The target is glutamine--fructose-6-phosphate transaminase (isomerizing) from Methanothrix.

Target sequence: MVGIIGYIGEEEAKPILLQGLKNLESMDYDSLGLATLSDRLFIAKSVGKLDGAIDDLLKEFEGNIGIAHTRRATHGHICVANAHPHTDCKNRVAIVHNGVIENHKELKEELLSRGHIFTSSTDSEVIAHLIEEGLKAGRSFIAACMDAFKRLQGCYALLVISPDARRLVAFRKDLPLVVGVAEGGIIFASDASVLLQWTPKMIYLQNNDVAVACKKELVLRNLIDGEEE

Starting nanobody (VHH), numbered sequentially along the chain: EVQLVESGGGLVQPGGSLTLSCAASGFTFRLNWMAWYRQAPGKKRELVAGILREGFITYDDSVKGRFTISRDNAKNSVYLQMNSLRAEDTAVYYCARSERFSWDSKPDVWGQGTLVTVSS

This is the structural model for those sequences.
């Protein structure tokens, strides 16, 4: 079982992400991590359950945009490097992902040939590097995300943030992802029950939906329907 | 071209019912927030009801329990079922669309409106 939490709004993201992670404490997971965003990314990850040790890593965290994840390894090692969030080569993109990227080996081979450096052994890391490719080519953050998502094969629920934009991007196919609309912000979770502590107003994303949020605004797109060129 | 075409307005007695329809074209309907607004003579145009998806519907307090907004994505249509109508519901009713959902954003496309008159 893995959990995804995201936040964008008027308030600091860190307390909201930590509360979401605490709601997942009863689940069987072996690592966790979170990222917050102000003028730069703050990232911390740890093996084991949420406890006081991660508090020291989080003391300097700031920003009103953030993502968090709990991981249960079914393949690969339990280590900090394999915990989410994952980043690109330049720490310009942070992602959290549930699911399987079936074509990750082909994508990783291409990215390695272009000089990308990987820090984990997970399939999920390719997502951050694909988005980096779009950003390097001069694409907007949203366009880079959409281009990357179109290349994925498998099942996914994922959140993306970047200092290049004050946006949170959510995407799912075949795995659940729910958007909660609360006073002062928008909250994302892989499980609707996590959101209930903040809001009953929920949007269940459909397959191939892409949600783009800023602090009081949400745009829905679909990777297949209503696609733009 | 994005178009919204309302229908179903008319004269109705107090306590009566009326169904408004809005046919939409020129955009990906299911991805957009859709709403009904109304404007009584001498008053501002104000939100009556809005809908983005199942579980995300908003009503003005004055119509809760009497009006129901719904949408049919297969027919690119949004509806307003108005029951227990009162004289103060008399207004021109407008269908509206927003590509962006926001608490304080104005819709970016409007229909021409349909008049609802509630009187004996």
């Amino acid at each position: 079982m893995v959990g995804i939490i995201g936040y964008i709004g008027e308030e600091e993201a860190k307390p909201i992400l930590l509360q979401g992670l605490k709601n997942l404490e009863s689940m069987d997971y072996d690592s966790l991590g979170l990222a917050t965003l102000s003028d730069r990314l703050f990232i911390a990850k740890s093996v084991g359950k949420l406890d006081g040790a991660i508090d020291d890593l989080l003391k300097e965290f700031e920003g009103n945009i953030g993502i968090a994840h709990t991981r249960r390894a079914t393949h690969g090692h339990i280590c900090v490097a394999n915990a989410h969030p994952h980043t690109d080569c330049k720490n310009r993109v942070a992602i959290v992902h549930n699911g399987v990227i079936e074509n990750h080996k082909e994508l990783k081979e291409e990215l390695l040939s272009r000089g990308h450096i990987f820090t984990s052994s997970t399939d999920s890391e390719v997502i951050a590097h694909l988005i980096e490719e779009g950003l390097k080519a001069g694409r907007s953050f949203i366009a880079a995300c959409m281009d990357a998502f179109k290349r994925l094969q498998g099942c996914y629920a994922l959140l993306v943030i970047s200092p290049d934009a004050r946006r949170l991007v959510a995407f799912r196919k075949d795995l659940p992802l729910v958007v909660g609309v609360a006073e002062g912000g928008i909250i994302f979770a892989s499980d609707a029950s996590v959101l209930l502590q903040w809001t009953p107003k929920m949007i269940y994303l459909q397959n191939n939906d892409v949600a783009v949020a800023c602090k009081k605004e949400l745009v829905l797109r679909n990777l297949i329907d209503g696609e733009e060129e | 071209e994005v178009q919204l075409v309302e229908s179903g307005g008319g004269l109705v007695q107090p306590g009566g019912s009326l169904t408004l329809s809005c046919a939409a074209s020129g955009f990906t309907f299911r991805l957009n927030w859709m709403a009904w607004y109304r404007q009584a003579p001498g008053k501002k145009r104000e939100l009556v009801a809005g809908i983005l998806r199942e579980g995300f519907i908003t009503y003005d307090d004055s119509v809760k329990g009497r009006f129901t907004i719904s949408r049919d994505n297969a027919k690119n249509s949004v509806y307003l079922q108005m029951n227990s109508l009162r004289a103060e519901d008399t207004a021109v009713y407008y269908c509206a669309r927003s590509e962006r959902f926001s608490w304080d954003s104005k819709p970016d496309v409007w229909g021409q409106g349909t008049l609802v008159t509630v009187s004996s």

All structures and outcomes here are computed, and none is measured.

## Candidate 1: R100Y

In the R100Y variant, predicted binding is weaker than in the starting design, which serves as the first reference. Binder R100, in CDR3, forms a salt bridge with target E217 and lies against V219. Tyrosine removes the charge, but the model cannot place it reliably, so the cause is uncertain.

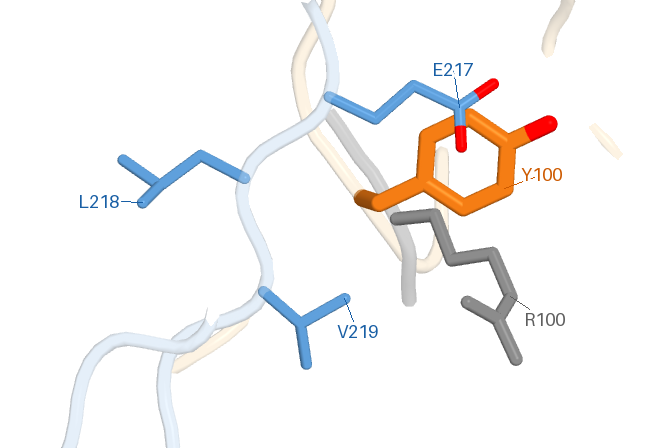
R100Y near target E217, L218 and V219, with the old side chain gray, the new one orange and target residues blue. Throughout, dashed lines are the polar contacts of just the one model drawn; the discussion ignores those that don't recur across predictions.

## Candidate 2: R100S

For R100S, predicted affinity holds about steady. Serine still touches target E217 but gives up the salt bridge and the V219 contact. The charge pair therefore seems dispensable here, and tyrosine's problem may be its bulky ring. Ties are not carried forward, so arginine stays.

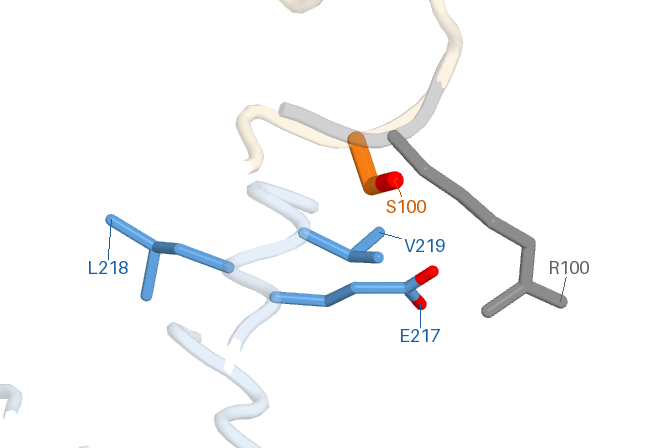
R100S beside target E217, L218 and V219.

## Candidate 3: F101W

As a result of F101W, predicted affinity increases. This CDR3 residue keeps its backbone hydrogen bond to the backbone of target L218, and the larger indole now reaches V181. Extra nonpolar burial is a plausible cause, although contacts also shift at binder R30, R53 and T58. This variant becomes the reference.

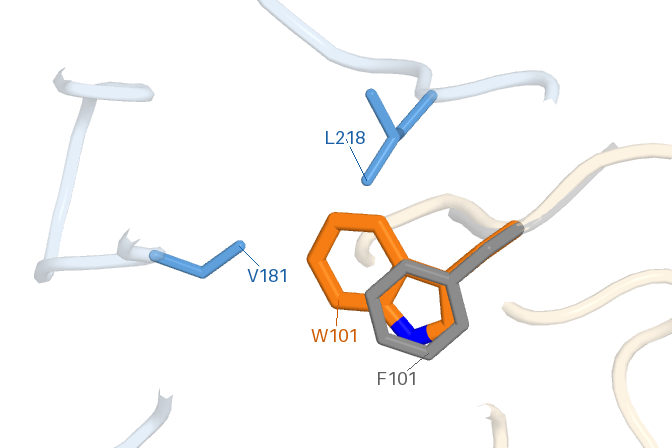
F101W with target V181 and L218.

## Candidate 4: R100K

The R100K variant is assessed here, and its modelled binding is on par with the reference. Lysine reproduces arginine's salt bridge to target E217 and its contact with V219, as suits another long, positive side chain. The reference is unchanged.

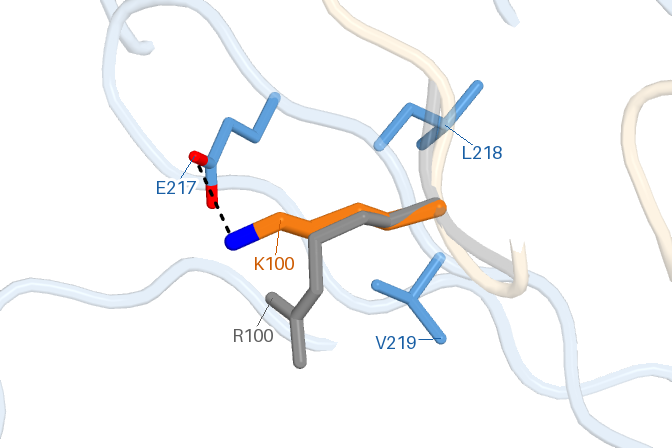
R100K near target E217, L218 and V219.

## Candidate 5: I57Q

Status of I57Q: predicted affinity roughly retained. Both residues at this CDR2 position only graze target K201, which probably explains why a nonpolar-to-polar swap matters so little. Isoleucine stays.

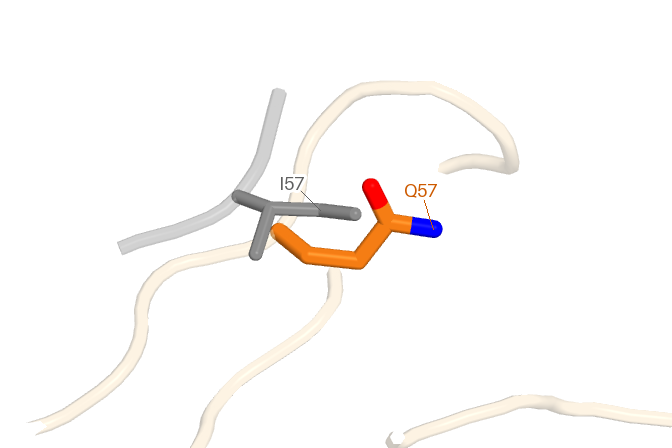
I57Q, with no target residue close enough to be drawn.

## Candidate 6: L31Y

In the L31Y variant, binding is predicted to be about as strong as in the reference. Binder L31, in CDR1, rests against target L220, R221 and N222. Tyrosine preserves these contacts and adds hydrogen bonds to D209 and N222, whose benefit may be offset by the cost of stripping water from polar groups. Leucine is kept.

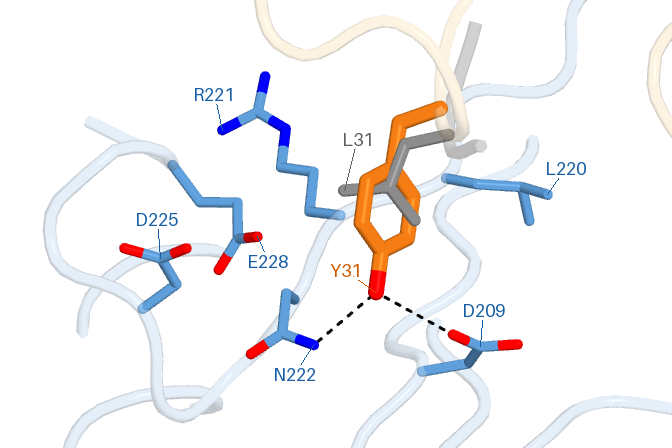
L31Y among target D209, L220, R221 and N222.

## Candidate 7: S102F

For S102F, predicted affinity declines sharply. The small CDR3 serine sits against target E217, whereas phenylalanine has no dependable modelled position. The ring may not fit, though there are no new contacts to confirm this. Serine remains.

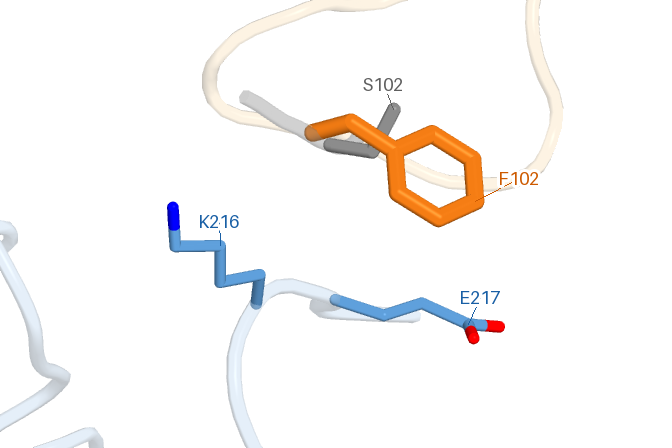
S102F beside target K216 and E217.

## Candidate 8: G55A+E99D

With G55A+E99D, computed affinity roughly holds. Binder G55, in CDR2, brushes target P200, K201 and M202, while alanine makes no lasting contact. At CDR3 position 99, either acid only skims target V219. Both positions appear peripheral in this background, and neither mutation is kept.

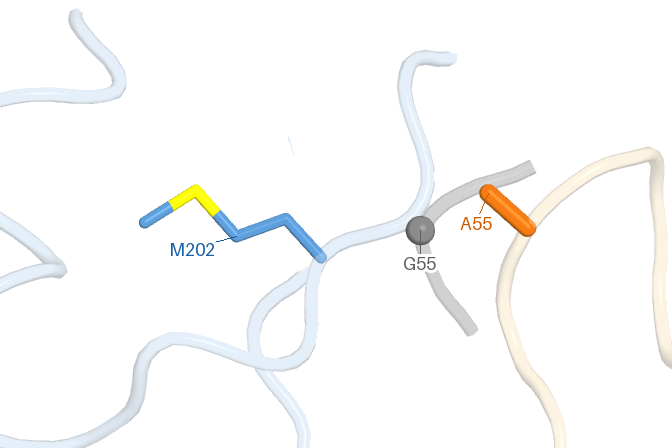
G55A near target M202.

## Candidate 9: G55R

Next is G55R, whose expected binding is on par with the reference. Arginine finds no stable partner on the target, so its long side chain may simply lie in solvent. Glycine stays.

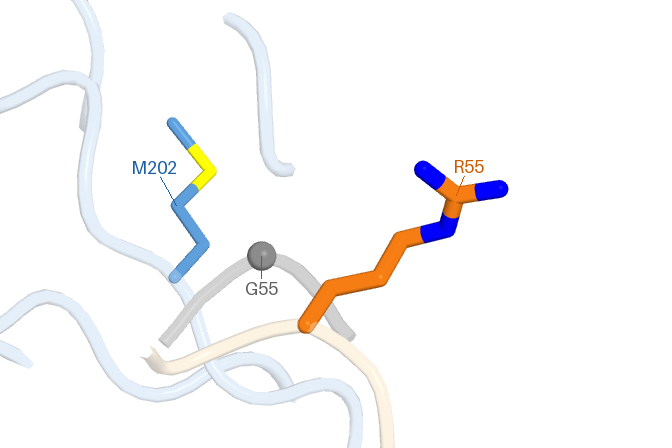
G55R near target M202.

## Candidate 10: R30K

Status of R30K: predicted affinity essentially retained. Binder R30, in CDR1, hydrogen-bonds to target Q206 and forms a salt bridge with D209. Lysine pairs with target D225 instead, suggesting that either nearby acid can serve a positive side chain. The reference keeps arginine.

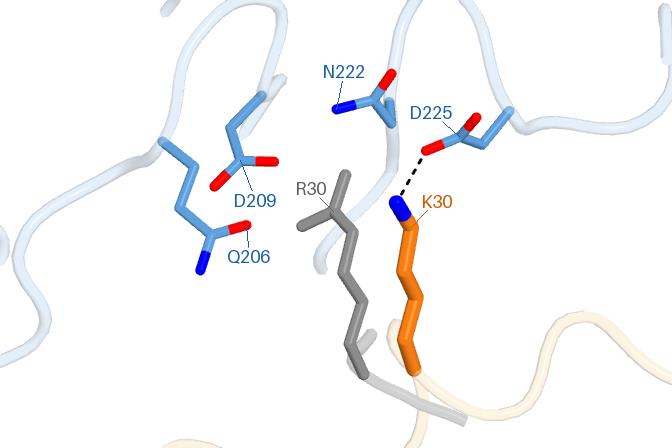
R30K with target Q206, D209, N222 and D225.

## Candidate 11: L31I

In the L31I variant, modelled binding is weaker than in the reference. Isoleucine retains the contact with target L220 but loses R221 and N222. Since leucine and tyrosine both span this stretch, branching next to the backbone probably limits isoleucine's reach. The mutation is dropped.

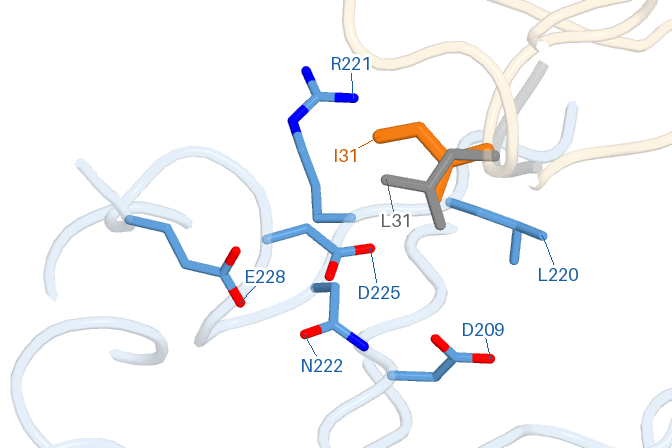
L31I near target L220, R221 and N222.

## Candidate 12: F56I

For F56I, predicted affinity improves greatly. In CDR2, phenylalanine lies against target V181, K201, M202 and I203, and isoleucine keeps all but K201. The side chain gains no partner, so its contacts alone do not explain the improvement. A compact residue may let the loop settle better, and neighbouring binder G55 now forms a backbone hydrogen bond with target M202. F56I joins F101W in the reference.

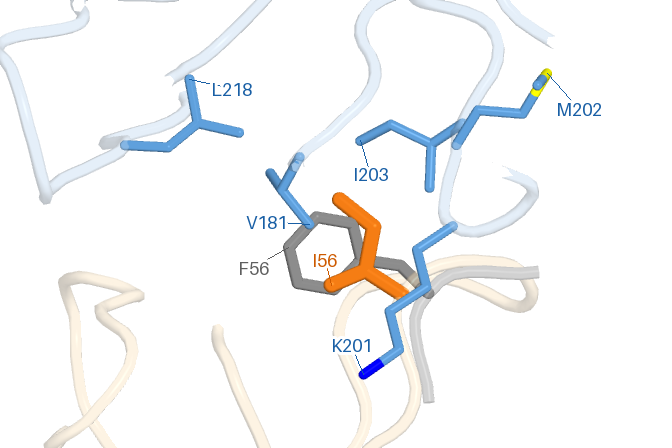
F56I among target V181, K201, M202 and I203.

## Candidate 13: S102N

As a result of S102N, predicted affinity decreases steeply. Asparagine touches target E217 as serine does, but adjacent binder W103 loses its contact with target V181. Together with S102F, this suggests a tight space where larger residues, polar or not, disturb CDR3. Serine is kept.

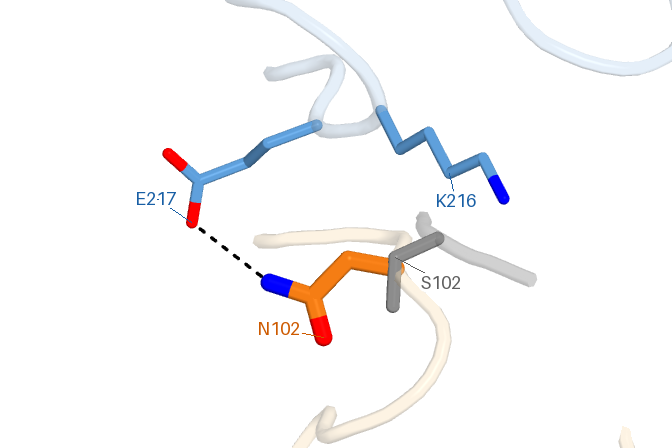
S102N beside target K216 and E217.

## Candidate 14: G55V

The variant assessed here is G55V, and its computed binding is weaker than that of the reference. Glycine's backbone hydrogen bond to target M202 disappears, leaving valine in glancing contact with K201, M202 and I203. Its branching may disfavor the loop shape that this bond needs; alanine and arginine were tolerated in a background without the bond. Glycine stays.

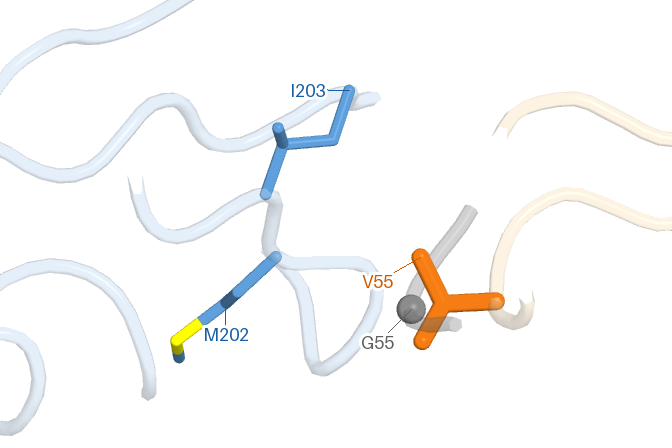
G55V with target M202 and I203.

## Candidate 15: R100S+W101Y

Status of R100S+W101Y: predicted affinity greatly diminished. Binder S100 replaces the salt bridge to target E217 with a hydrogen bond and loses V219. Binder Y101 retains the contact with target V181 and the backbone bond to L218. The earlier tolerance of R100S casts suspicion on the smaller, more polar ring at 101, but the background differs and neither mutation is isolated here. Both are dropped.

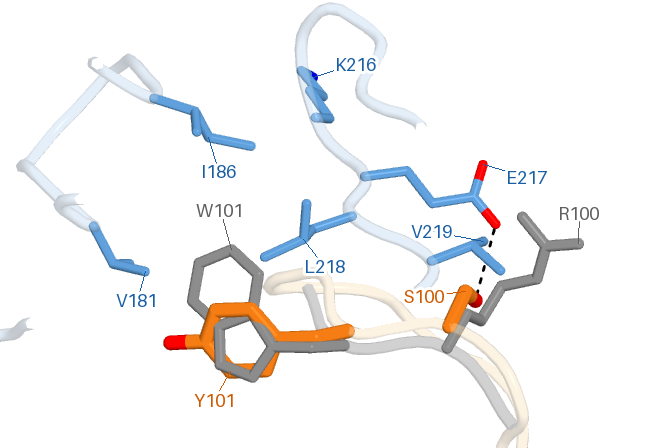
R100S+W101Y near target V181, E217, L218 and V219.

## Candidate 16: R53K+R100Y

In the R53K+R100Y variant, predicted binding is far weaker than in the reference. Binder R53, in CDR2, contacts target I203, Q206 and L220, bonds to the Y204 backbone and pairs with D209. Lysine keeps only I203 and adds a hydrogen bond to the M202 backbone. Binder Y100 touches target E217 without a salt bridge, and binder W103 loses target V181. A new salt bridge from binder E99 to target R221 apparently cannot compensate. R100Y was unfavorable alone, but lysine's share is unknown. Neither is kept.

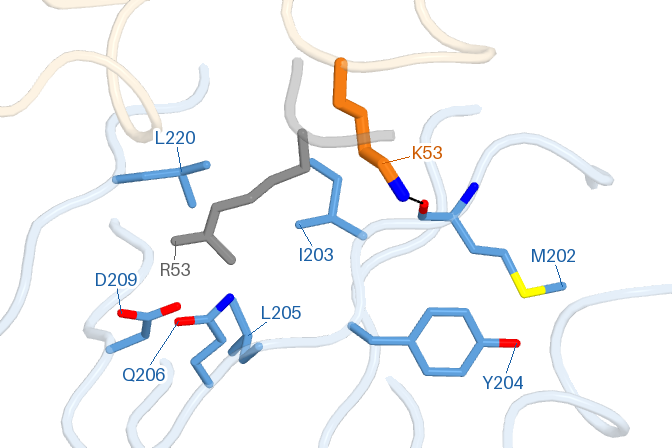
R53K among target M202, I203, Y204, Q206, D209 and L220.

## Candidate 17: R53N+G55S

For R53N+G55S, predicted affinity improves. Arginine's broad contacts, including the salt bridge to target D209, are lost, while binder N53 and S55 each hydrogen-bond to the backbone of target M202. Short polar residues may suit this strand's available backbone groups, though neither mutation can be credited separately. Both are carried forward.

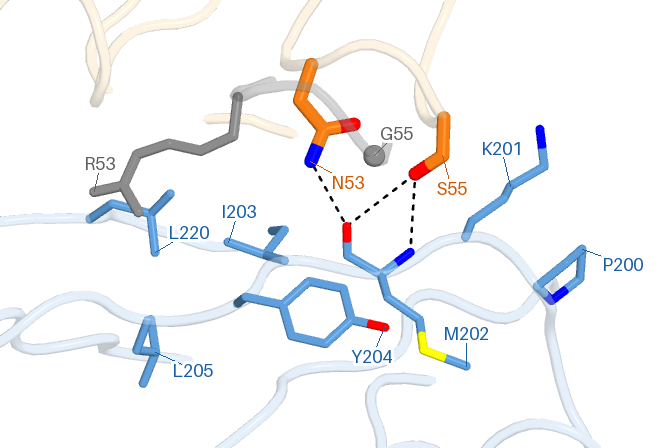
R53N+G55S along target P200 to L205, with L220.

## The resulting design

The best design overall is R53N+G55S+F56I+F101W, with a confidently modelled interface and far stronger predicted binding than the start.

Final sequence: EVQLVESGGGLVQPGGSLTLSCAASGFTFRLNWMAWYRQAPGKKRELVAGILNESIITYDDSVKGRFTISRDNAKNSVYLQMNSLRAEDTAVYYCARSERWSWDSKPDVWGQGTLVTVSS

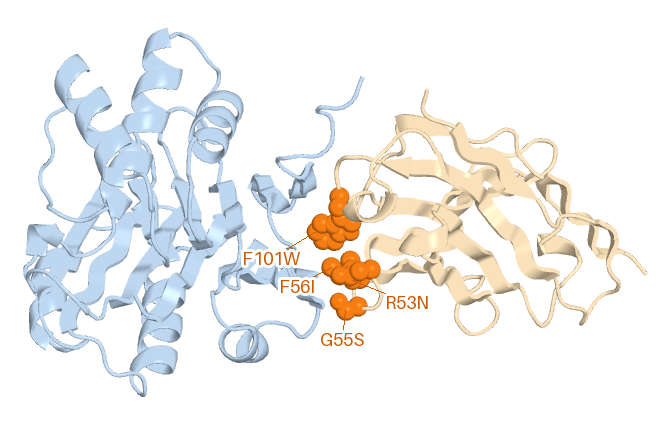
The final complex, with the target pale blue, the binder pale orange and the side chains of R53N+G55S+F56I+F101W as orange spheres.

## What the target favors

The predictions favor a binder that covers the nonpolar surface around target V181 and I203 while hydrogen-bonding to the strand backbones at M202 and L218. In CDR2, this means a compact isoleucine at 56, supported by L52, and the short polar pair N53 and S55. In CDR3, it means tryptophan at 101 and a small serine at 102, with W103 also reaching target V181.

In CDR1, position 31 does best with a side chain spanning target L220 to N222, as leucine and tyrosine do. Arginine or lysine at binder positions 30 and 100 complements the nearby target acids, although serine at 100 is tolerated in the starting background.

The predictions disfavor enlarging binder S102, placing tyrosine at 100, and using isoleucine at 31 or valine at 55, as well as the combinations R100S+W101Y and R53K+R100Y. Overall, they appear to reward close fit and backbone hydrogen bonds more than added bulk or salt bridges.